Scientist: The target is the class E tetracycline repressor protein from Amycolatopsis, possibly just one domain of it.

Its sequence is MLKTALAILRQYGLADLSMRRVATELEVRPSALYWHFTNKQALLTAMADTVLSGVAPRSPRMRWDRQLERLAVDLRAALLAVTDGAELVSISQASGLSSAAVGDHLVAAARRGGLSARDAAAVRTAVWQLVIGLTIEQQTRAQMAGIGALPPSDREFDREFADGLALILDGARHRLPGEGQ

The starting design, a 69-residue minibinder, is SEEEELDAKVQDLGQRIWFLYKANGPSVREAYQYVKKLAAEYRSVDDFEKKKEIGKEIEEIVEKLEAEQ

The two are predicted to dock like this:
């Protein structure tokens, strides 16, 4: 069920996703889907959790700031891998287990680096919002350009992401004793 | 120029159908996908008369959808 719902999302986007559409693609009655998902929001939350499921720390030997960078890159890649992925995660993040887990990974990396709880939460928020906000904009503008609603963009979203992330990491390093000279 | 005016009109039509699709989803999907193909064709041709024909087709589709809403 989730695989089919994600395939619809990848091909058509979030606006075209419905319980009826998913049931049709699975060749089942809608009642079969409601057995697993109470409503569309429950399905969307499960889809978002699947999109984010691979975003986790890789190596315990990685430097804390490199681990923050890797998590941010992997999060962005996960969202870009599906049409409307950032919008999907954004609307589901309050109830999403994987969204909470990614946030916890960001905090844990910052804490391992020696940041206070307050500063670690701030780093998590800055990284999360940079990735979600920029990816929503990137995906929206690409869709609008594809329908002729915007001229082709000269924006380099990869560069903007890298520069924004570098600034956040620099700020995080400067919060440590002896780093902010 | 006439081409700049046509480009602006096609861009406006693109915005109108994009918002219809975001608001209405599946009920406008077929028309949205077809306009997407026309918009790509519009950008790929150099012949102004062909651009006008494509723009007119996009306009007819968008206006028909708007009348149905």

Where is the site?

Colleague: It spans the target's helical residues Y12, A15, D16, R21, E87, T140 and Q143 through I147, plus loop residues D84 and G148 through P151. The binder faces it with its first two helices. All structures and binding outcomes here are predictions, with no affinity measurements behind them.

Scientist: What do Q to K at binder position 15 and L to A at 65 do?

Colleague: They are predicted to boost binding, and this becomes the working design. In helix 1, K15 still lies against target A149 but gives up glutamine's hydrogen bond to its backbone. Binder Y21 gains contact with target D16, while position 65, in helix 3, has no lasting target contact either way. These contacts don't readily explain the gain.

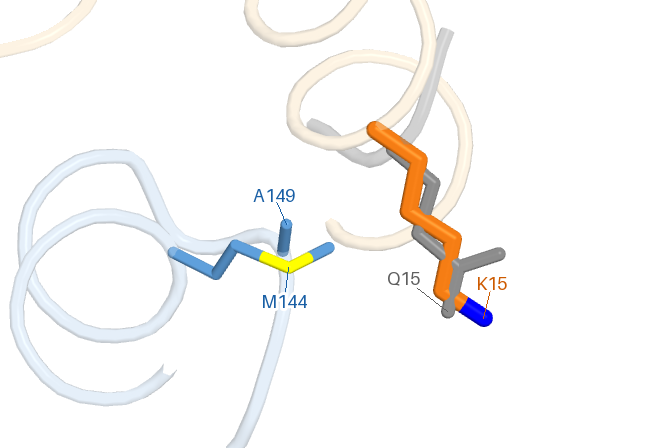
Q to K at position 15 near target M144 and A149, with the old side chain gray, the new one orange and target residues blue. Here and below, any dashes link polar atoms that lie close in one sampled model; the discussion ignores those that don't recur across predictions.

Scientist: And Q to M at 11 with G to A at 14?

Colleague: Predicted binding is essentially unchanged, so the working design stays. Both helix 1 positions previously just grazed the target. Now M11 rests on target A149, L150 and P151, and A14 on I147 through A149. Binder F19 also meets target M144, but binder R43 loses its hydrogen bond to the target's A145 backbone, perhaps offsetting the added packing.

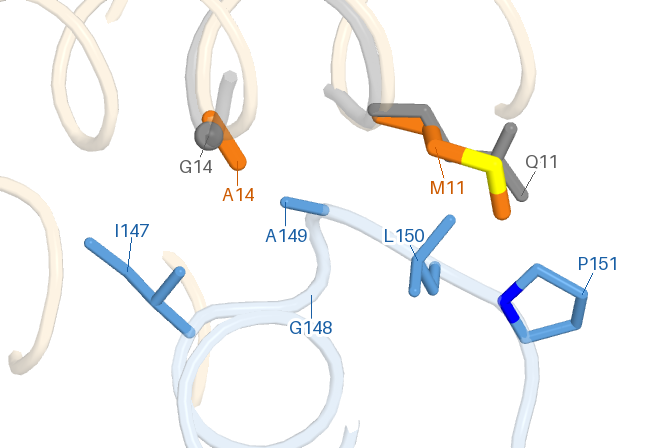
Q to M at 11 and G to A at 14, beside target I147 through P151.

Scientist: What about Y to Q at 32 and K to S at 36?

Colleague: That variant is predicted to bind much more weakly. Both original helix 2 residues lean on target I147. Q32 still does, while S36 instead hydrogen-bonds to the target's G146 backbone. Smaller polar side chains probably cover the greasy isoleucine poorly.

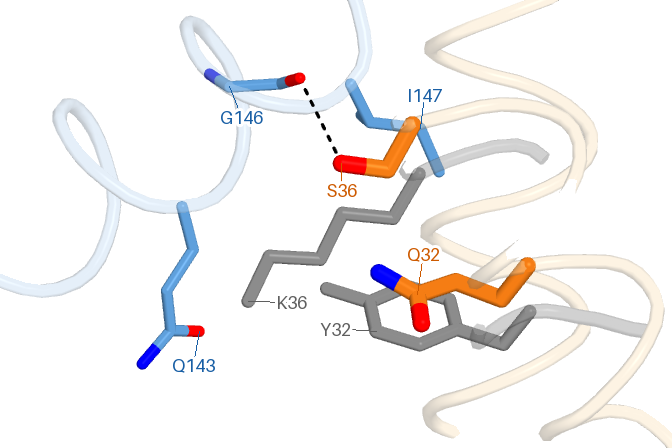
K to S at 36 and Y to Q at 32, with target Q143, G146 and I147.

Scientist: Suppose we take K to N at 15, Y to R at 21, K to R at 22 and R to M at 43?

Colleague: The combination is predicted to destabilize the complex severely, and the binder has no reliable placement. In the working design, K15 touches target A149, Y21 and R43 hydrogen-bond to the backbone of target Y12 and A145, and K22 forms salt bridges with target D84 and E87. With all four altered, no single cause emerges.

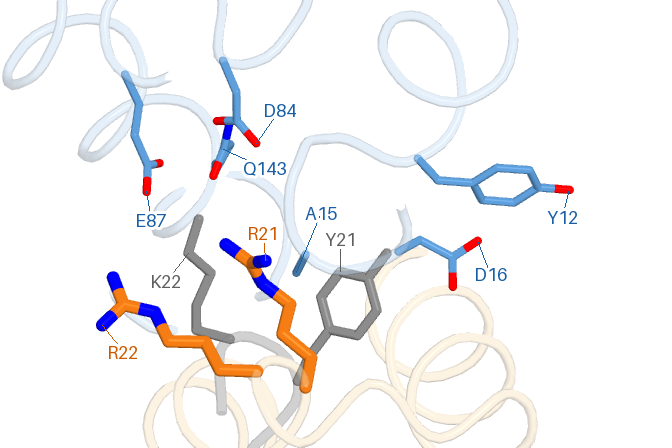
Y to R at 21 and K to R at 22, overlaid on the earlier pose near target Y12, A15, D16, D84, E87 and Q143.

Scientist: How about W to S at 18 and Y to V at 32?

Colleague: It is far inferior by the score, with its docking uncertain. Binder W18 spans target T140, Q143, M144 and I147, and Y32 also covers I147. Losing both rings plausibly strips away much of the nonpolar interface.

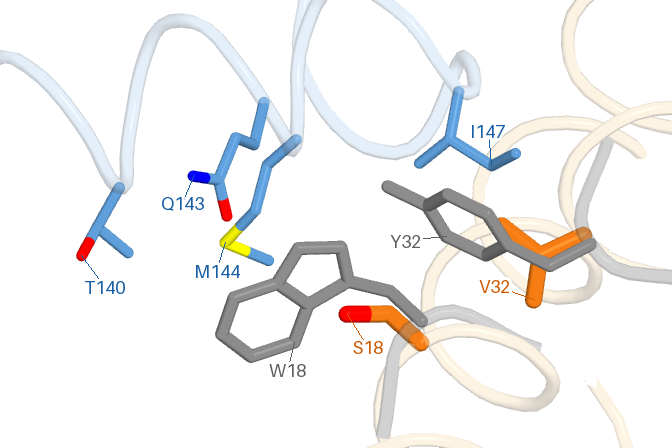
W to S at 18 and Y to V at 32, superimposed on the earlier pose by target T140, Q143, M144 and I147.

Scientist: And Y to M at 32 with R to M at 43?

Colleague: The pair is predicted to diminish binding. M32 only brushes target I147, and M43 cannot make arginine's side-chain hydrogen bond to the target's A145 backbone. New contacts from binder F19 to target M144 and binder Y21 to target D16 apparently don't compensate.

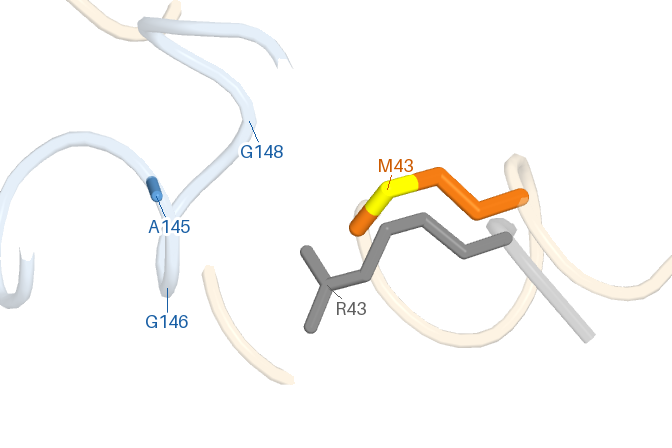
R to M at 43, beside target A145, G146 and G148.

Scientist: What happens with K to W at 15 and W to V at 18?

Colleague: Much weaker binding is predicted, with no dependable arrangement of the complex. Valine probably cannot span the target's T140 to I147 patch as W18 does, and a tryptophan one turn away, where K15 met target A149, provides no rescue.

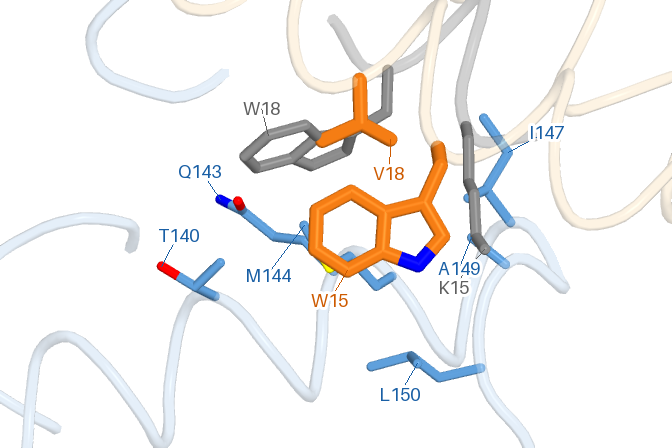
W to V at 18 and K to W at 15, with target T140, Q143, M144, I147, A149 and L150.

Scientist: Then W to M at 18 and G to Y at 25?

Colleague: These are predicted to destabilize the complex greatly, leaving the binder's position unresolved. Methionine is nonpolar but lacks W18's broad face against the patch around target M144. Binder G25, in a loop skimming target A15 and D16, may also leave little room for tyrosine.

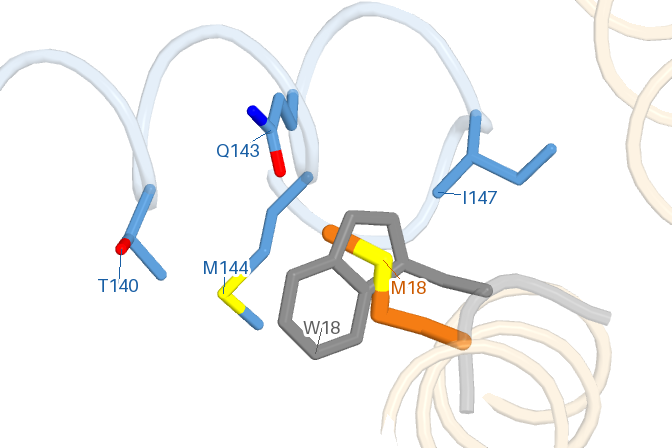
W to M at 18, with target T140, Q143, M144 and I147.

Scientist: What of Y to L at 32 and A to L at 39?

Colleague: They are predicted to diminish binding sharply. Both original residues touch target I147, whereas L32 hardly reaches it and L39 meets G148 instead. Binder K15 moves from target A149 to M144 and L150, and binder Y21 loses its hydrogen bond to target Y12. The new shapes seem to shift the whole fit.

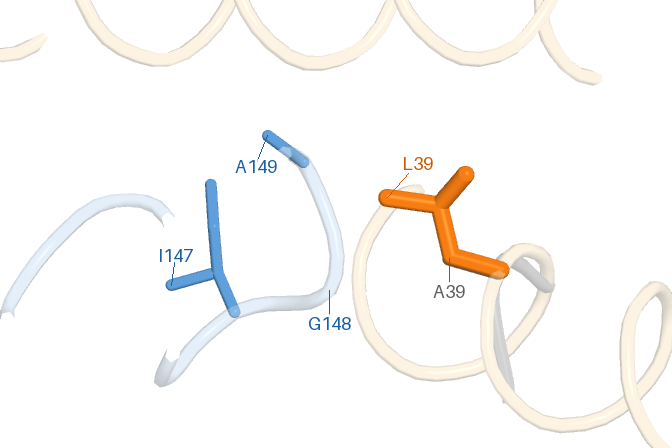
A to L at 39 near target I147, G148 and A149, with the old binder overlaid on the new pose.

Scientist: And Y to E at 21 with V to A at 35?

Colleague: This variant is inferior by the score. E21 loses the hydrogen bond to target Y12 and the packing against A15 and D16, whose negative charge may repel it. Binder A35 scarcely reaches target I147, which valine covered. Binder K22's salt bridges vanish too, though binder Q11 and R43 gain hydrogen bonds to the target backbone.

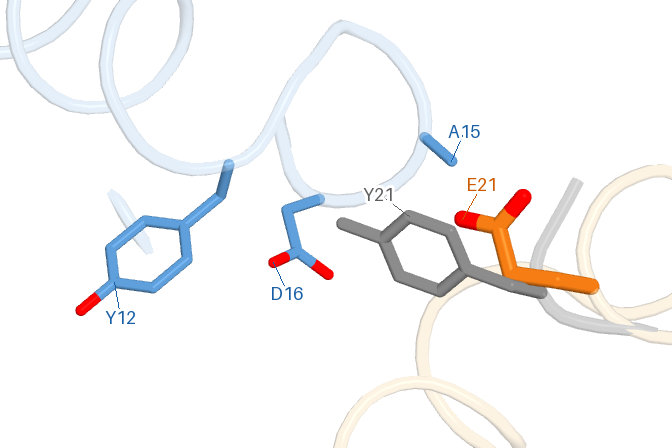
Y to E at 21, with target Y12, A15 and D16.

Scientist: What about Q to M at 11, G to A at 14, W to F at 18 and P to S at 26?

Colleague: Tighter binding is predicted, and all four carry into the working design. M11 and A14 again add packing along the target's I147 to P151 stretch. F18 keeps target T140, Q143 and M144 but releases I147, while S26 only skims D16, which proline rested against. Binder K15 moves from target A149 to M144, joined by F19, and binder R43 loses its hydrogen bond. Since the first two substitutions were neutral as a pair, the gain presumably needs F18, S26 or both.

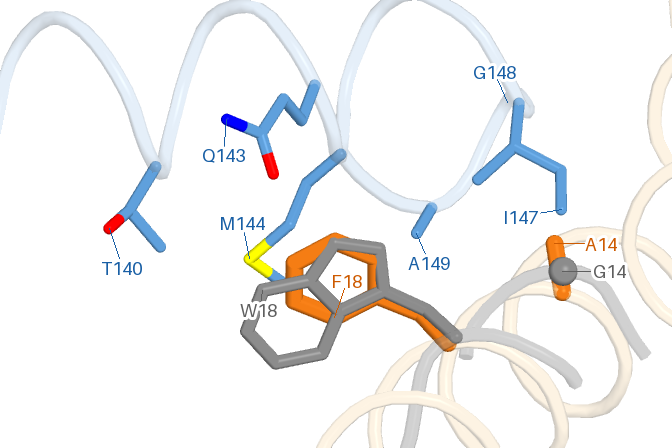
W to F at 18 and G to A at 14, with target T140, Q143, M144 and I147 through A149.

Scientist: From there, A to L at 14, Y to R at 21, G to P at 25 and R to Q at 29?

Colleague: That set is predicted to bind more weakly. L14 adds target G148, and P25 settles against target A15. The binder's new R21 forms a salt bridge with target D16 but loses the hydrogen bond to Y12, while Q29 trades its own D16 salt bridge for a hydrogen bond. Binder K22 also loses target D84, and binder V35 loses I147. The losses seem to outweigh the additions.

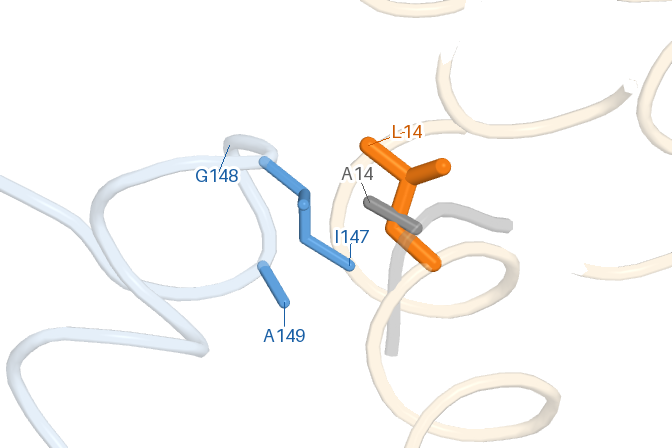
A to L at 14, beside target I147, G148 and A149.

Scientist: How do K to E at 15, I to F at 17, S to A at 26 and R to Y at 29 fare?

Colleague: They are far inferior by the score. Y29 keeps contact with target Y12 but cannot form a salt bridge with D16, a plausible cost. E15 reverses a charge and moves from target M144 to A149. Binder positions 17 and 26 remain marginal contacts.

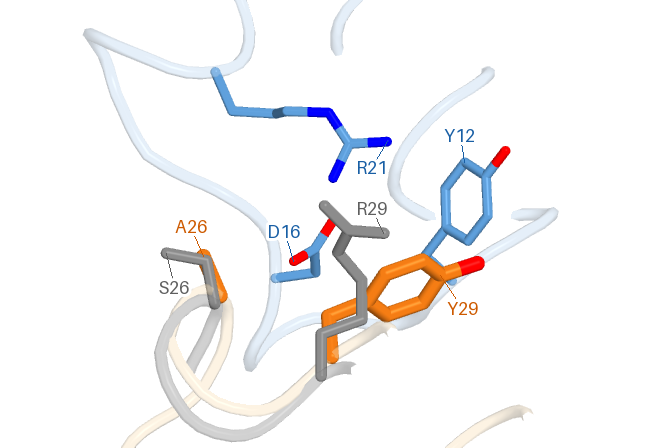
R to Y at 29 and S to A at 26, with target Y12, D16 and R21.

Scientist: And M to I at 11, F to R at 19, Y to L at 21 and R to E at 43?

Colleague: A large destabilization of the complex is predicted, with no trustworthy docking. Branched isoleucine may not follow the target's A149 to P151 loop as M11 does. Arginine puts charge where F19 met target M144, and leucine lacks the hydroxyl Y21 can offer target Y12. Binder R43 was only lightly engaged.

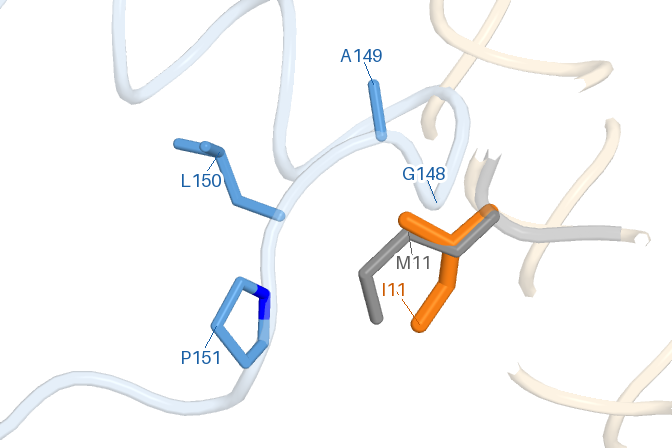
M to I at 11, placed on the earlier pose beside target G148 through P151.

Scientist: What about A to I at 14, F to N at 18, S to R at 26 and V to D at 35?

Colleague: These are predicted to diminish binding drastically, and the binder's placement is uncertain. N18 removes the ring against target M144, and D35 puts charge where valine met target I147, both likely costly. Positions 14 and 26 also gain bulk near target A149 and D16, respectively.

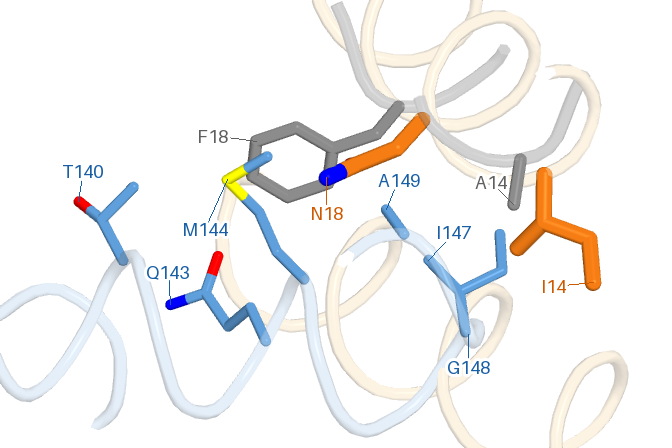
F to N at 18 and A to I at 14, overlaid on the earlier pose with target T140, Q143, M144 and I147 through A149.

Scientist: Suppose R to Y at 29, K to R at 36, A to G at 39 and R to W at 43?

Colleague: The variant is predicted to bind far more weakly. Y29 again forfeits the salt bridge to target D16. Binder R36 retains target I147, G39 loses alanine's faint contact there, and W43 merely grazes target G148. Glycine may also loosen helix 2.

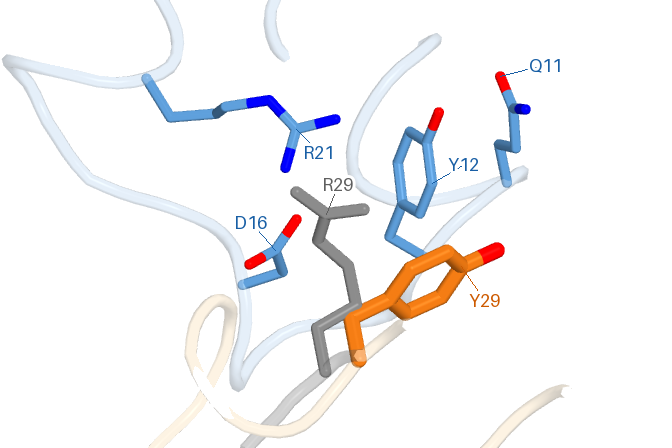
R to Y at 29, with target Q11, Y12, D16 and R21.

Scientist: And K to E at 15, F to Y at 19, R to K at 29 and K to R at 36?

Colleague: It is much inferior by the score. Yet Y19 keeps target M144, K29 keeps the salt bridge to target D16, and R36 keeps target I147. The clearest loss is E15's slackened contact with target M144. Its charge reversal is a suspect, but the contacts don't fully explain so large a drop.

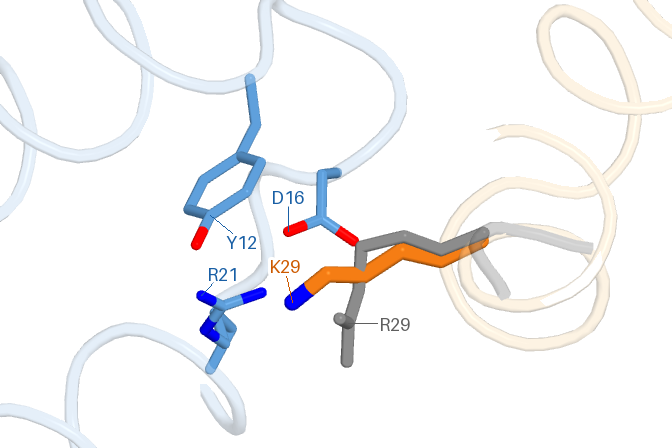
R to K at 29, with target Y12, D16 and R21.

Scientist: Which design comes out best overall?

Colleague: The one with M11, A14, K15, F18, S26 and A65. It is far superior to the start by the score, with a confidently predicted interface.

Its sequence is SEEEELDAKVMDLAKRIFFLYKANGSSVREAYQYVKKLAAEYRSVDDFEKKKEIGKEIEEIVEKAEAEQ

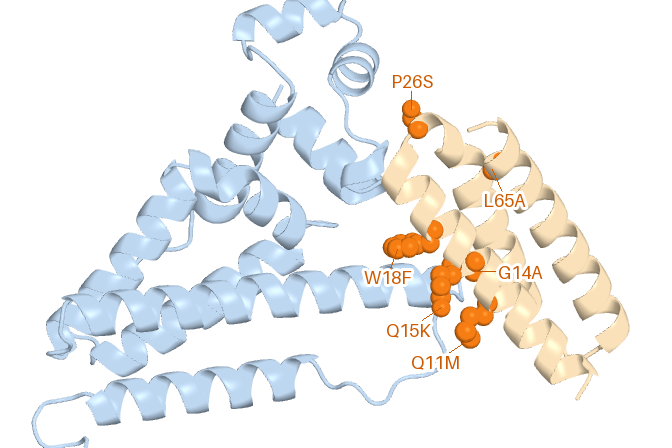
The final complex, with the target pale blue, the binder pale orange and side chains that differ from the start as orange spheres.

Scientist: So what does this target want from a binder?

Colleague: The predictions favor an aromatic ring at binder position 18 against target T140, Q143 and M144, flanked by K15 and F19. Binder Y32, V35 and K36 cover target I147, while M11 and a small A14 line the adjoining loop. On the polar side, they favor binder Y21 hydrogen-bonding to the target's Y12 backbone, with positive K22 facing target D84 and E87 and R29 facing D16, despite the target's nearby R21.

They disfavor losing the ring at 18, replacing tyrosine at 21 or 32, putting tyrosine at 29, and adding acidic side chains at 15, 21 or 35. Because every substitution comes with others, these preferences are inferences from combinations.